A lysine projects from a helix in the middle of this site, with hydrophobic side chains and two arginines nearby. Its long carbon stem offers a surface to pack against, and its charged tip can pair with acids. It belongs to the target, the pentacotripeptide-repeat region of a PRORP domain-containing protein from Pentapetalae. None of the binders described here was made or assayed, so all structures and binding effects are predictions.

Target sequence: MDMIAVLTELERQEQVSLALMMFKVMQKQDWYKPDAYLYKDLIIALARAKKMDEVLQLWESMREENLFPDSQTYTEVIRGFLNHGSPADAMNIYEDMKNSPDPPEELPFRILLKGLLPHPLLRNKVKQDFEEIFPDSSIYDPPQEIFGAR

Starting binder, a 76-residue minibinder: SELRKRLIKKLTKKAREVISAALNSGLKVRVRPNFDELEIAIKGEDKDGDYVIILVDAWKDGLIDVFIFEYSAEDQ

The predicted pose of the binder on its target:
């Protein structure tokens, strides 16, 4: 194992923890409320650092302040829960996304349609929504050589 | 831009490493488009018939997802 790689990873993880501590101090100030962009940057950084419990905490705080994340934020958080968390949490974010005032984008649906392959009931719900919202787009068909025929 | 070139180079190297490791281990490998990008699908089975499927997917946002699905022999 390369000692430089270990030190780099520790520094990256420490930087995110310090950013979260600073954000919590800022939240306690009665003269300041974080905006959507500050929430977005920290939520995405936490998701990429696999800190999905902290993502949930900030998500709930953001929603209590009636702030709406953008499509990139939804996509990164959905990706985080599919890769490092639970499908149920990914679906909660997905349902939140469907109620967003922003126009829907294909990317988070496409990621879900692959990540939910082991969960056919959840996947079928996303598939039905995708066919409704993007009727001209093809649905991912898993390769039979890998997943098998039926 | 130079950043985009560096990212593409890293993604290409990682994909070749994954493909090479899987083929050298005798695993089933399928390389397909992920819409306009790349997908590498890999299957490994043990002697009891349990299996693992790995999808390595590149997306238009410049990120790579690695999905790991574990199945029992009864799931076939």
């Amino acid at each position: 194992m390369d000692m430089i790689a270990v030190l780099t990873e520790l520094e990256r993880q420490e930087q995110v923890s310090l950013a979260l501590m600073m954000f919590k101090v800022m939240q306690k100030q009665d003269w300041y409320k974080p905006d959507a962009y500050l929430y977005k940057d920290l939520i995405i950084a936490l998701a990429r650092a696999k800190k999905m419990d902290e993502v949930l905490q900030l998500w709930e705080s953001m929603r209590e302040e009636n702030l709406f994340p953008d499509s990139q934020t939804y996509t990164e958080v959905i990706r985080g829960f599919l890769n490092h968390g639970s499908p149920a949490d990914a679906m909660n974010i997905y349902e939140d996304m469907k109620n967003s005032p922003d126009p829907p984008e294909e990317l988070p649906f496409r990621i879900l349609l692959k990540g939910l392959l082991p969960h056919p009931l959840l996947r079928n719900k996303v598939k039905q929504d995708f066919e409704e919202i993007f009727p001209d787009s093809s649905i991912y068909d898993p390769p039979q050589e890998i997943f098998g025929a039926r | 831009s130079e950043l985009r070139k560096r990212l593409i180079k890293k993604l290409t190297k990682k994909a070749r490493e994954v493909i090479s490791a899987a083929l050298n281990s005798g695993l089933k490998v399928r390389v397909r488009p992920n819409f306009d990008e790349l997908e590498i699908a890999i299957k490994g089975e043990d002697k009891d018939g349990d299996y693992v499927i790995i999808l390595v997917d590149a997306w238009k946002d410049g990120l790579i997802d690695v999905f790991i699905f574990e199945y029992s022999a009864e799931d076939q």

The lysine is target K114. The binder faced it with a four-stranded sheet, which reached from target R79 and N83 on one side to the target's tail, around Y140 to F147, on the other. All mutations were in the binder. Each design was made from the current lead and compared with it, beginning with the starting binder.

## Design 1

F35D+E39I+L55M changed three contacts. Loop residue F35 had rested on target R110, E39 in strand 2 had formed a salt bridge with K114 and a hydrogen bond with Y140, and L55 in strand 3 had touched F147. Predicted affinity was much lower, and no reliable pose emerged. Isoleucine can make neither of E39's polar bonds, a plausible cost, though the other mutations may have contributed.

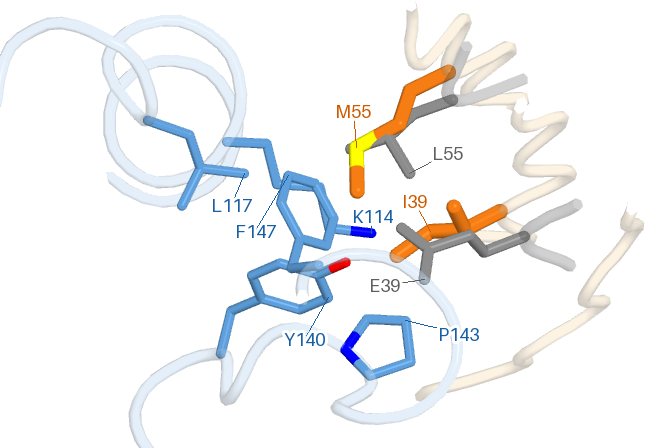
L55M and E39I overlaid on the lead's pose near target K114, Y140 and F147, with old side chains gray, new ones orange and target residues blue. Throughout, dashed lines are the polar contacts of just the one model drawn; the description keeps to bonds found in a majority of the models.

## Design 2

In R32E+I42P, the strand 1 arginine had hydrogen-bonded to the backbone of target D141 and lain against P143, while I42 in strand 2 had only grazed I146. The result was a far lower predicted affinity, with the binder's placement uncertain. Glutamate cannot donate that hydrogen bond, and proline, lacking a backbone NH, may have disrupted the sheet.

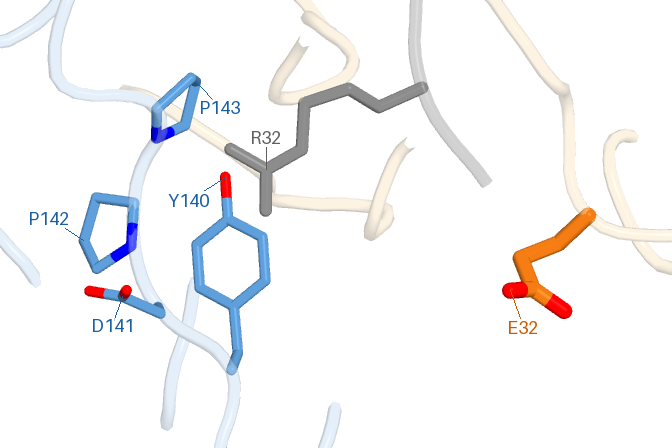
R32E overlaid on the lead's pose beside target D141 and P143.

## Design 3

L55K+F69D replaced two neighbors of target F147. F69, in strand 4, had also covered G115, L117 and P118. Predicted affinity fell steeply, and the complex could not be modelled with confidence. Burying charges against this nonpolar patch would probably cost them water without supplying partners.

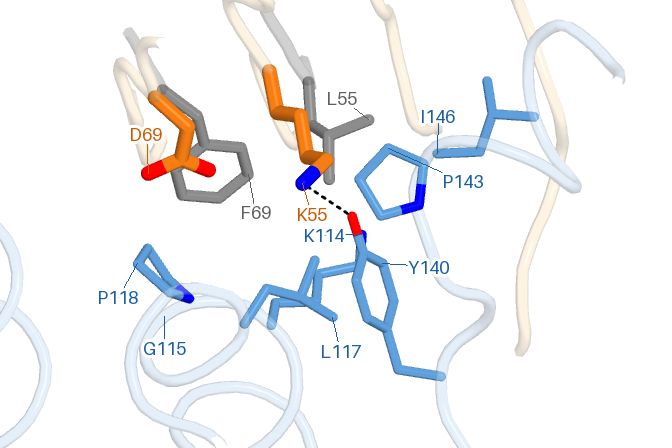
F69D and L55K near target G115, L117 and P118.

## Design 4

L55K+V66D+Y71L combined the lysine in place of F147's neighbor with two strand 4 mutations. V66 had brushed target N83, and Y71 had skimmed L117, P118 and F147. This design had much lower predicted affinity and no dependable pose. L55K was shared with design 3 and so became a suspect, although an aspartate at 66 might also have destabilized the strand.

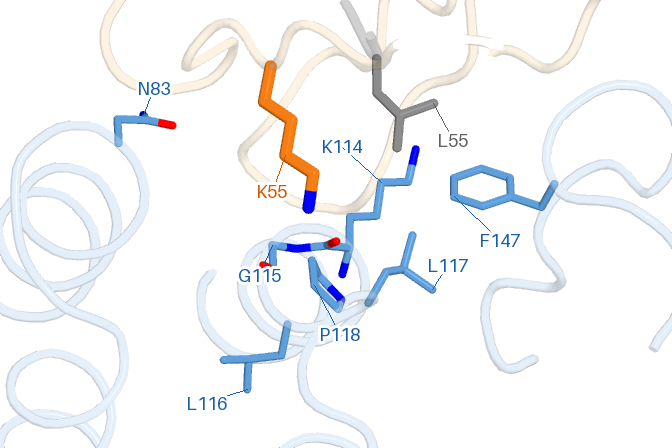
L55K overlaid on the lead's pose near target K114, L117 and F147.

## Design 5

R32D+E39Q altered the arginine bonded to target D141 and the glutamate paired with K114. Predicted affinity came out far lower. D32 made no lasting contact, and Q39 kept the hydrogen bond and packing with Y140 but lacked the salt bridge. Binder N34 also lost its hydrogen bond to K114. Glutamine preserves glutamate's shape without its charge, so weaker pairing with the lysine was a likely factor, alongside the loss of R32's contacts.

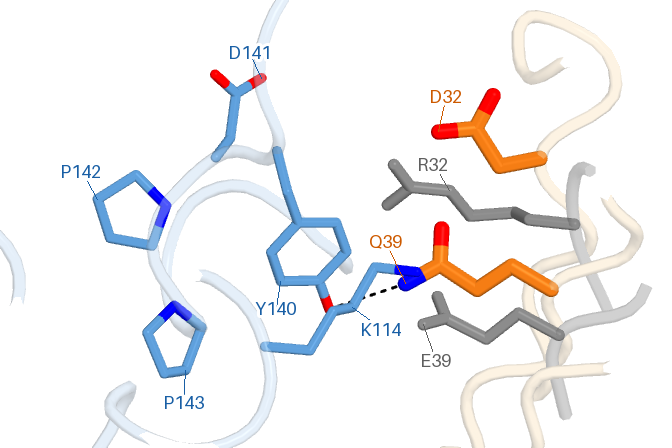
E39Q and R32D with target K114, Y140 and D141.

## Design 6

F35L+F67Y+F69Y exchanged three phenylalanines. F35 had touched target R110, F67 in strand 4 had covered I111, K114 and G115, and F69 had spanned G115, L117, P118 and F147. A large drop in predicted affinity followed, with no convincing pose. Glycine lets a ring lie close to a helix, perhaps leaving little room for tyrosine's hydroxyl, but the effect of F35L could not be separated out.

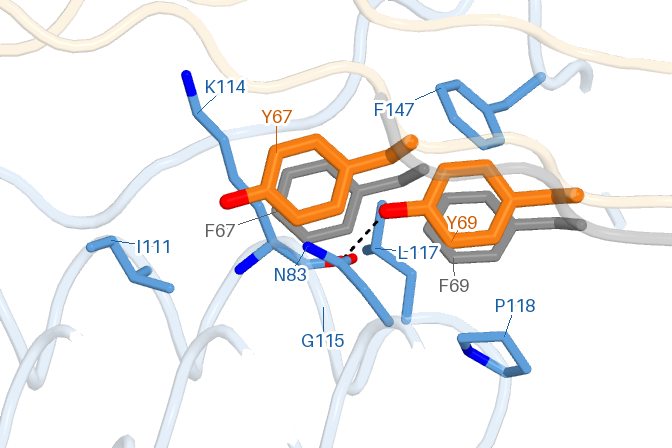
F67Y and F69Y near target I111, G115 and L117.

## Design 7

K28Q+K43G+I53F changed residues in strands 1, 2 and 3 that had all touched target I146, with I53 also meeting F147. Predicted affinity was lower. Q28 still reached I146, G43 made only glancing contact, and F53 lay against P142 and F147. Binder A41 lost I146, while L55 and F69 lost F147. Removing one side chain and enlarging another seems to have loosened the fit around the tail.

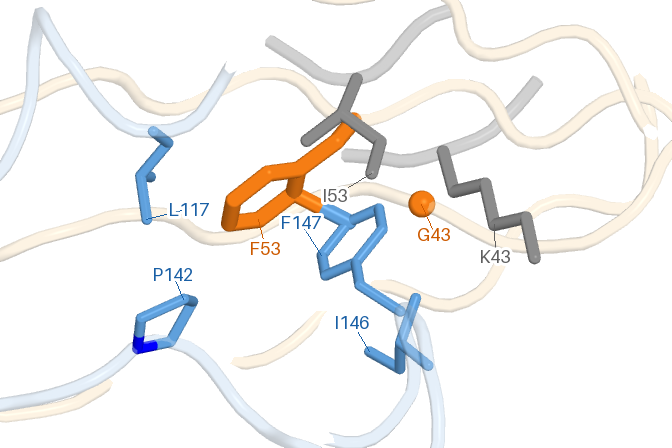
I53F and K43G beside target P142, I146 and F147.

## Design 8

K28Y+D61R acted at opposite ends of the interface. K28 had leaned on target I146, and loop residue D61 had formed a salt bridge with R79 and touched L107. Predicted affinity was sharply lower, and the pose was unresolved. Setting an arginine opposite R79 probably turned attraction into repulsion, though the tyrosine's share was unknown.

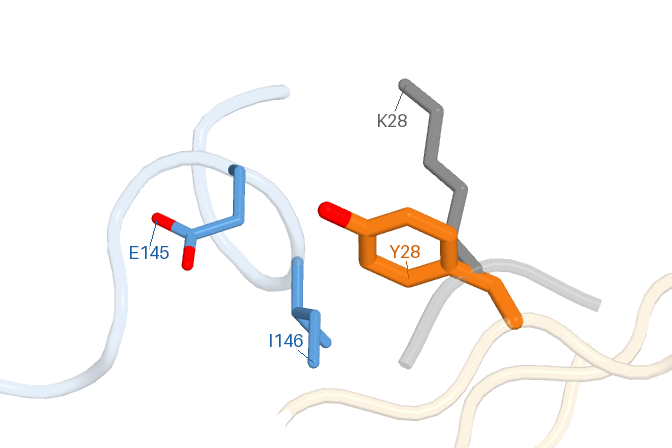
K28Y next to target E145 and I146.

## Design 9

R32Q+F35H replaced the arginine against target D141 and P143 and the ring against R110. Predicted affinity was higher, and this design became the current lead. Q32 kept P143 without the backbone hydrogen bond, and H35 still met R110. Binder R30 gained contact with P143, while D57 packed less against K114. These contacts did not explain the gain, but they showed that R32's hydrogen bond was dispensable.

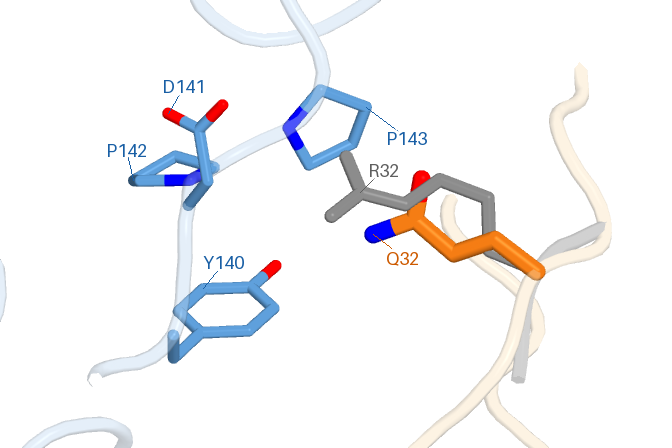
R32Q beside target D141 and P143.

## Design 10

Q32F+L63I changed the glutamine on target P143 and a strand 4 leucine on R79. Against the new lead, predicted affinity was lower. Both replacements kept those partners, and binder D57 packed on K114 again, but N34 lost its hydrogen bond to that lysine. The missing bond may have mattered, though the changes were too subtle for a firm explanation.

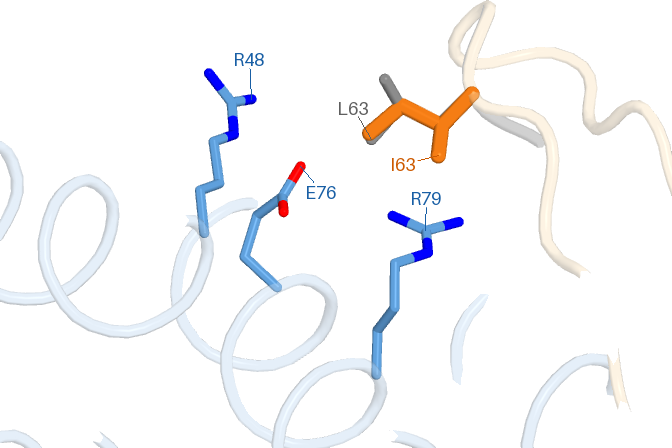
L63I near target E76 and R79.

## Design 11

Q32F+I53V+L63I repeated those two mutations and shortened the isoleucine that had touched target I146 and F147. Predicted affinity again fell below the lead's. V53 kept both partners, F32 stayed on P143 and I63 on R79. Binder Y71 gained F147 and D57 packed on K114, but R30 lost P143, N34 lost its bond to K114 and H35 left R110. The valine evidently did not rescue the pair.

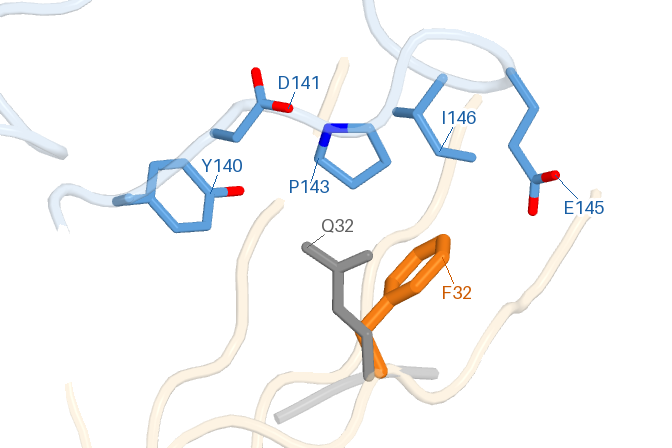
Q32F near target P143, E145 and I146.

## Design 12

I8E+Q32F+L63I joined the same pair, at target P143 and R79, to a mutation of I8, a binder helix residue with no stable target contact. This time predicted affinity was far lower. E8 also stayed off the target, I63 remained on R79, F32 shifted to Y140, and N34's bond to K114 was absent. The deeper loss than in design 10 pointed to I8E, perhaps because a charge disturbed the binder's own packing.

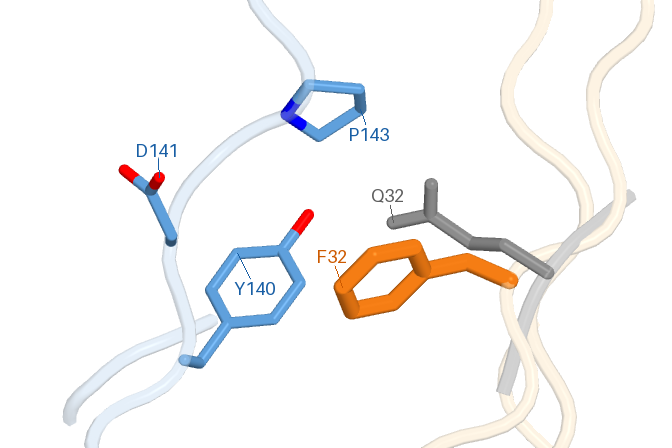
Q32F beside target Y140 and P143.

## Design 13

E39Q+D65Y+Y71H removed two acids. E39 had engaged target K114 and Y140, and D65 in strand 4 had made a salt bridge with R79 and a hydrogen bond with N83. Y71 had lightly touched P118 and F147. Predicted affinity dropped a long way, leaving no trustworthy pose. Giving up salt bridges to two basic residues at once was the likeliest cause.

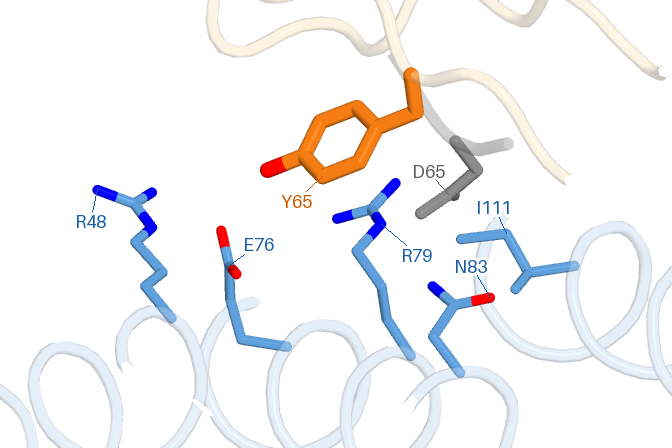
D65Y overlaid on the lead's pose near target R79 and N83.

## Design 14

A22V+Q32F+K60E changed the glutamine on target P143 and two residues without persistent target contacts, A22 in the helix and K60 in a loop. Predicted affinity rose, making this the current lead. V22 stayed off the target, E60 touched L107, and F32 now lay on E145 and I146, where binder R30 lost its contacts, as it did with P143. Binder K43 gained a hydrogen bond to the I146 backbone, E37 packed on Y140 and D57 on K114.

Swapping lysine for glutamate plausibly suited the nearby target R79 and R110. Q32F had also appeared in three designs with lower predicted affinity, so its value may have depended on its companions, and no single mutation could be credited.

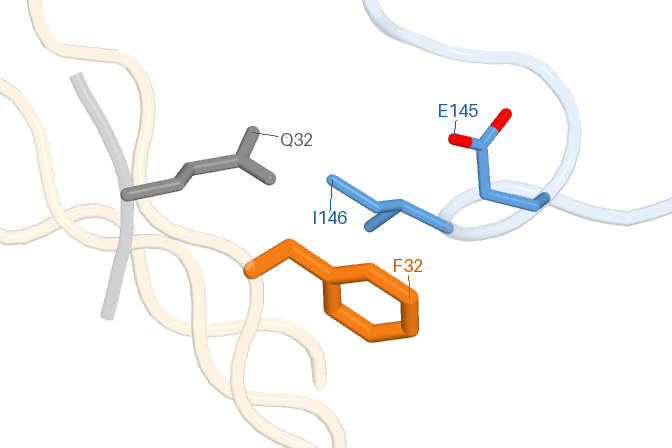
Q32F at target E145 and I146, with the old binder overlaid on the new pose.

## Design 15

L63I+E70P changed two strand 4 residues, L63 against target R79 and E70 with no regular target contact. Predicted affinity was essentially unchanged, and the lead was kept. I63 held R79 and P70 stayed off the target. Binder N34 picked up Y140, and Y51 touched G148 and bonded to its backbone, without a net benefit. Isoleucine therefore seemed tolerable at 63 here, which cautioned against blaming it alone for designs 10 to 12.

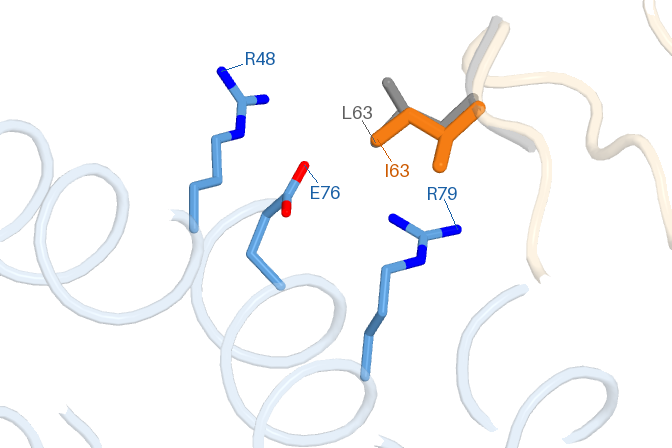
L63I beside target E76 and R79.

## Design 16

F32R+D57Q restored the original arginine in place of the ring on target E145 and I146. It also neutralized a strand 3 aspartate that had packed and paired with K114. Predicted affinity was much lower, with no settled pose. Since the starting binder had docked with R32, the lost salt bridge was the stronger suspect.

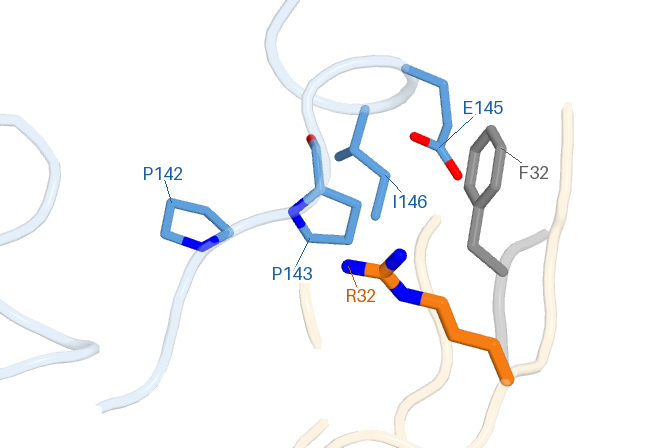
F32R overlaid on the lead's pose near target P143, E145 and I146.

## Design 17

W59D+L63Y+F69R replaced three hydrophobic residues. W59 in strand 3 had spanned target L107, R110, I111 and K114, L63 had touched R79, and F69 had covered G115, L117 and P118. Predicted affinity ended far below the lead's, and no pose was credible. Aspartate might complement the nearby positive charges, but it probably could not replace tryptophan's broad surface, and arginine seemed ill suited to F69's nonpolar patch.

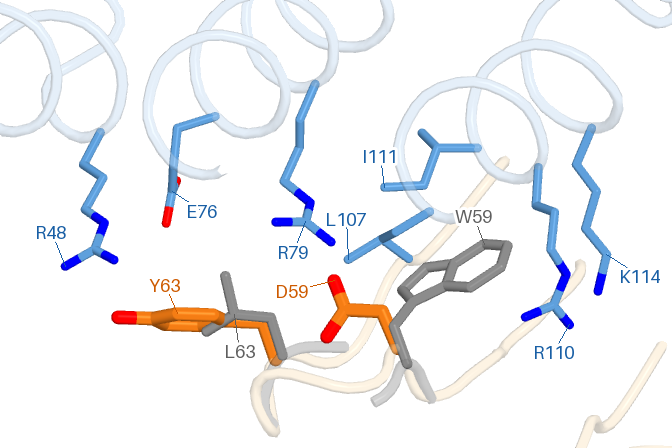
W59D and L63Y overlaid on the lead's pose near target R79, L107, R110 and I111.

## What the target wants

The best binder was design 14, which carried A22V+R32F+F35H+K60E relative to the start. Its predicted affinity was far higher than the starting binder's, and its interface was modelled with confidence.

Final sequence: SELRKRLIKKLTKKAREVISAVLNSGLKVRVFPNHDELEIAIKGEDKDGDYVIILVDAWEDGLIDVFIFEYSAEDQ

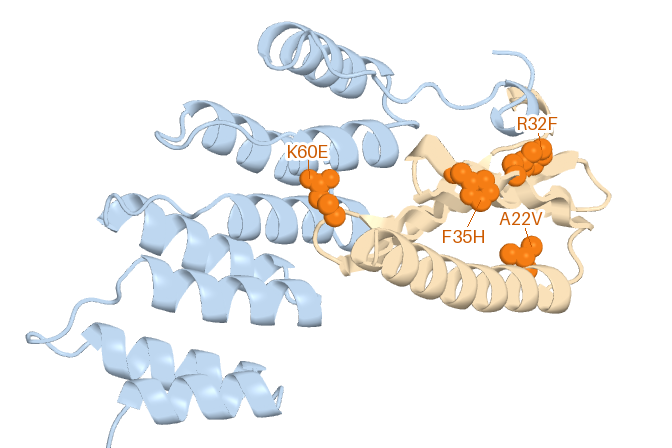
The final complex, with the target pale blue, the binder pale orange and side chains that differ from the start as orange spheres.

The predictions favored acids facing the target's basic residues. Binder E37, E39 and D57 surrounded K114, with E37 also pairing with R110, while D61 and D65 paired with R79. They also favored keeping broad aromatic rings on the central helix and the loop after it: W59 over L107, R110 and I111, F67 over K114 and G115, and F69 over G115, L117 and P118. At the tail, binder A41 and I53 provided compact nonpolar packing on I146, joined by F32, while I53 and Y71 met F147. Positions 32 and 35 allowed some variation, and 63 appeared to accept leucine or isoleucine.

Because mutations always came in groups, the warnings rest on patterns. The predictions disfavored designs that removed the acids at 39, 57, 61 or 65, put charges at 55, 59 or 69, or placed an acid at 32. They also argued against a proline at 42 and a charge at helix position 8, where the binder's own fold may have been at stake.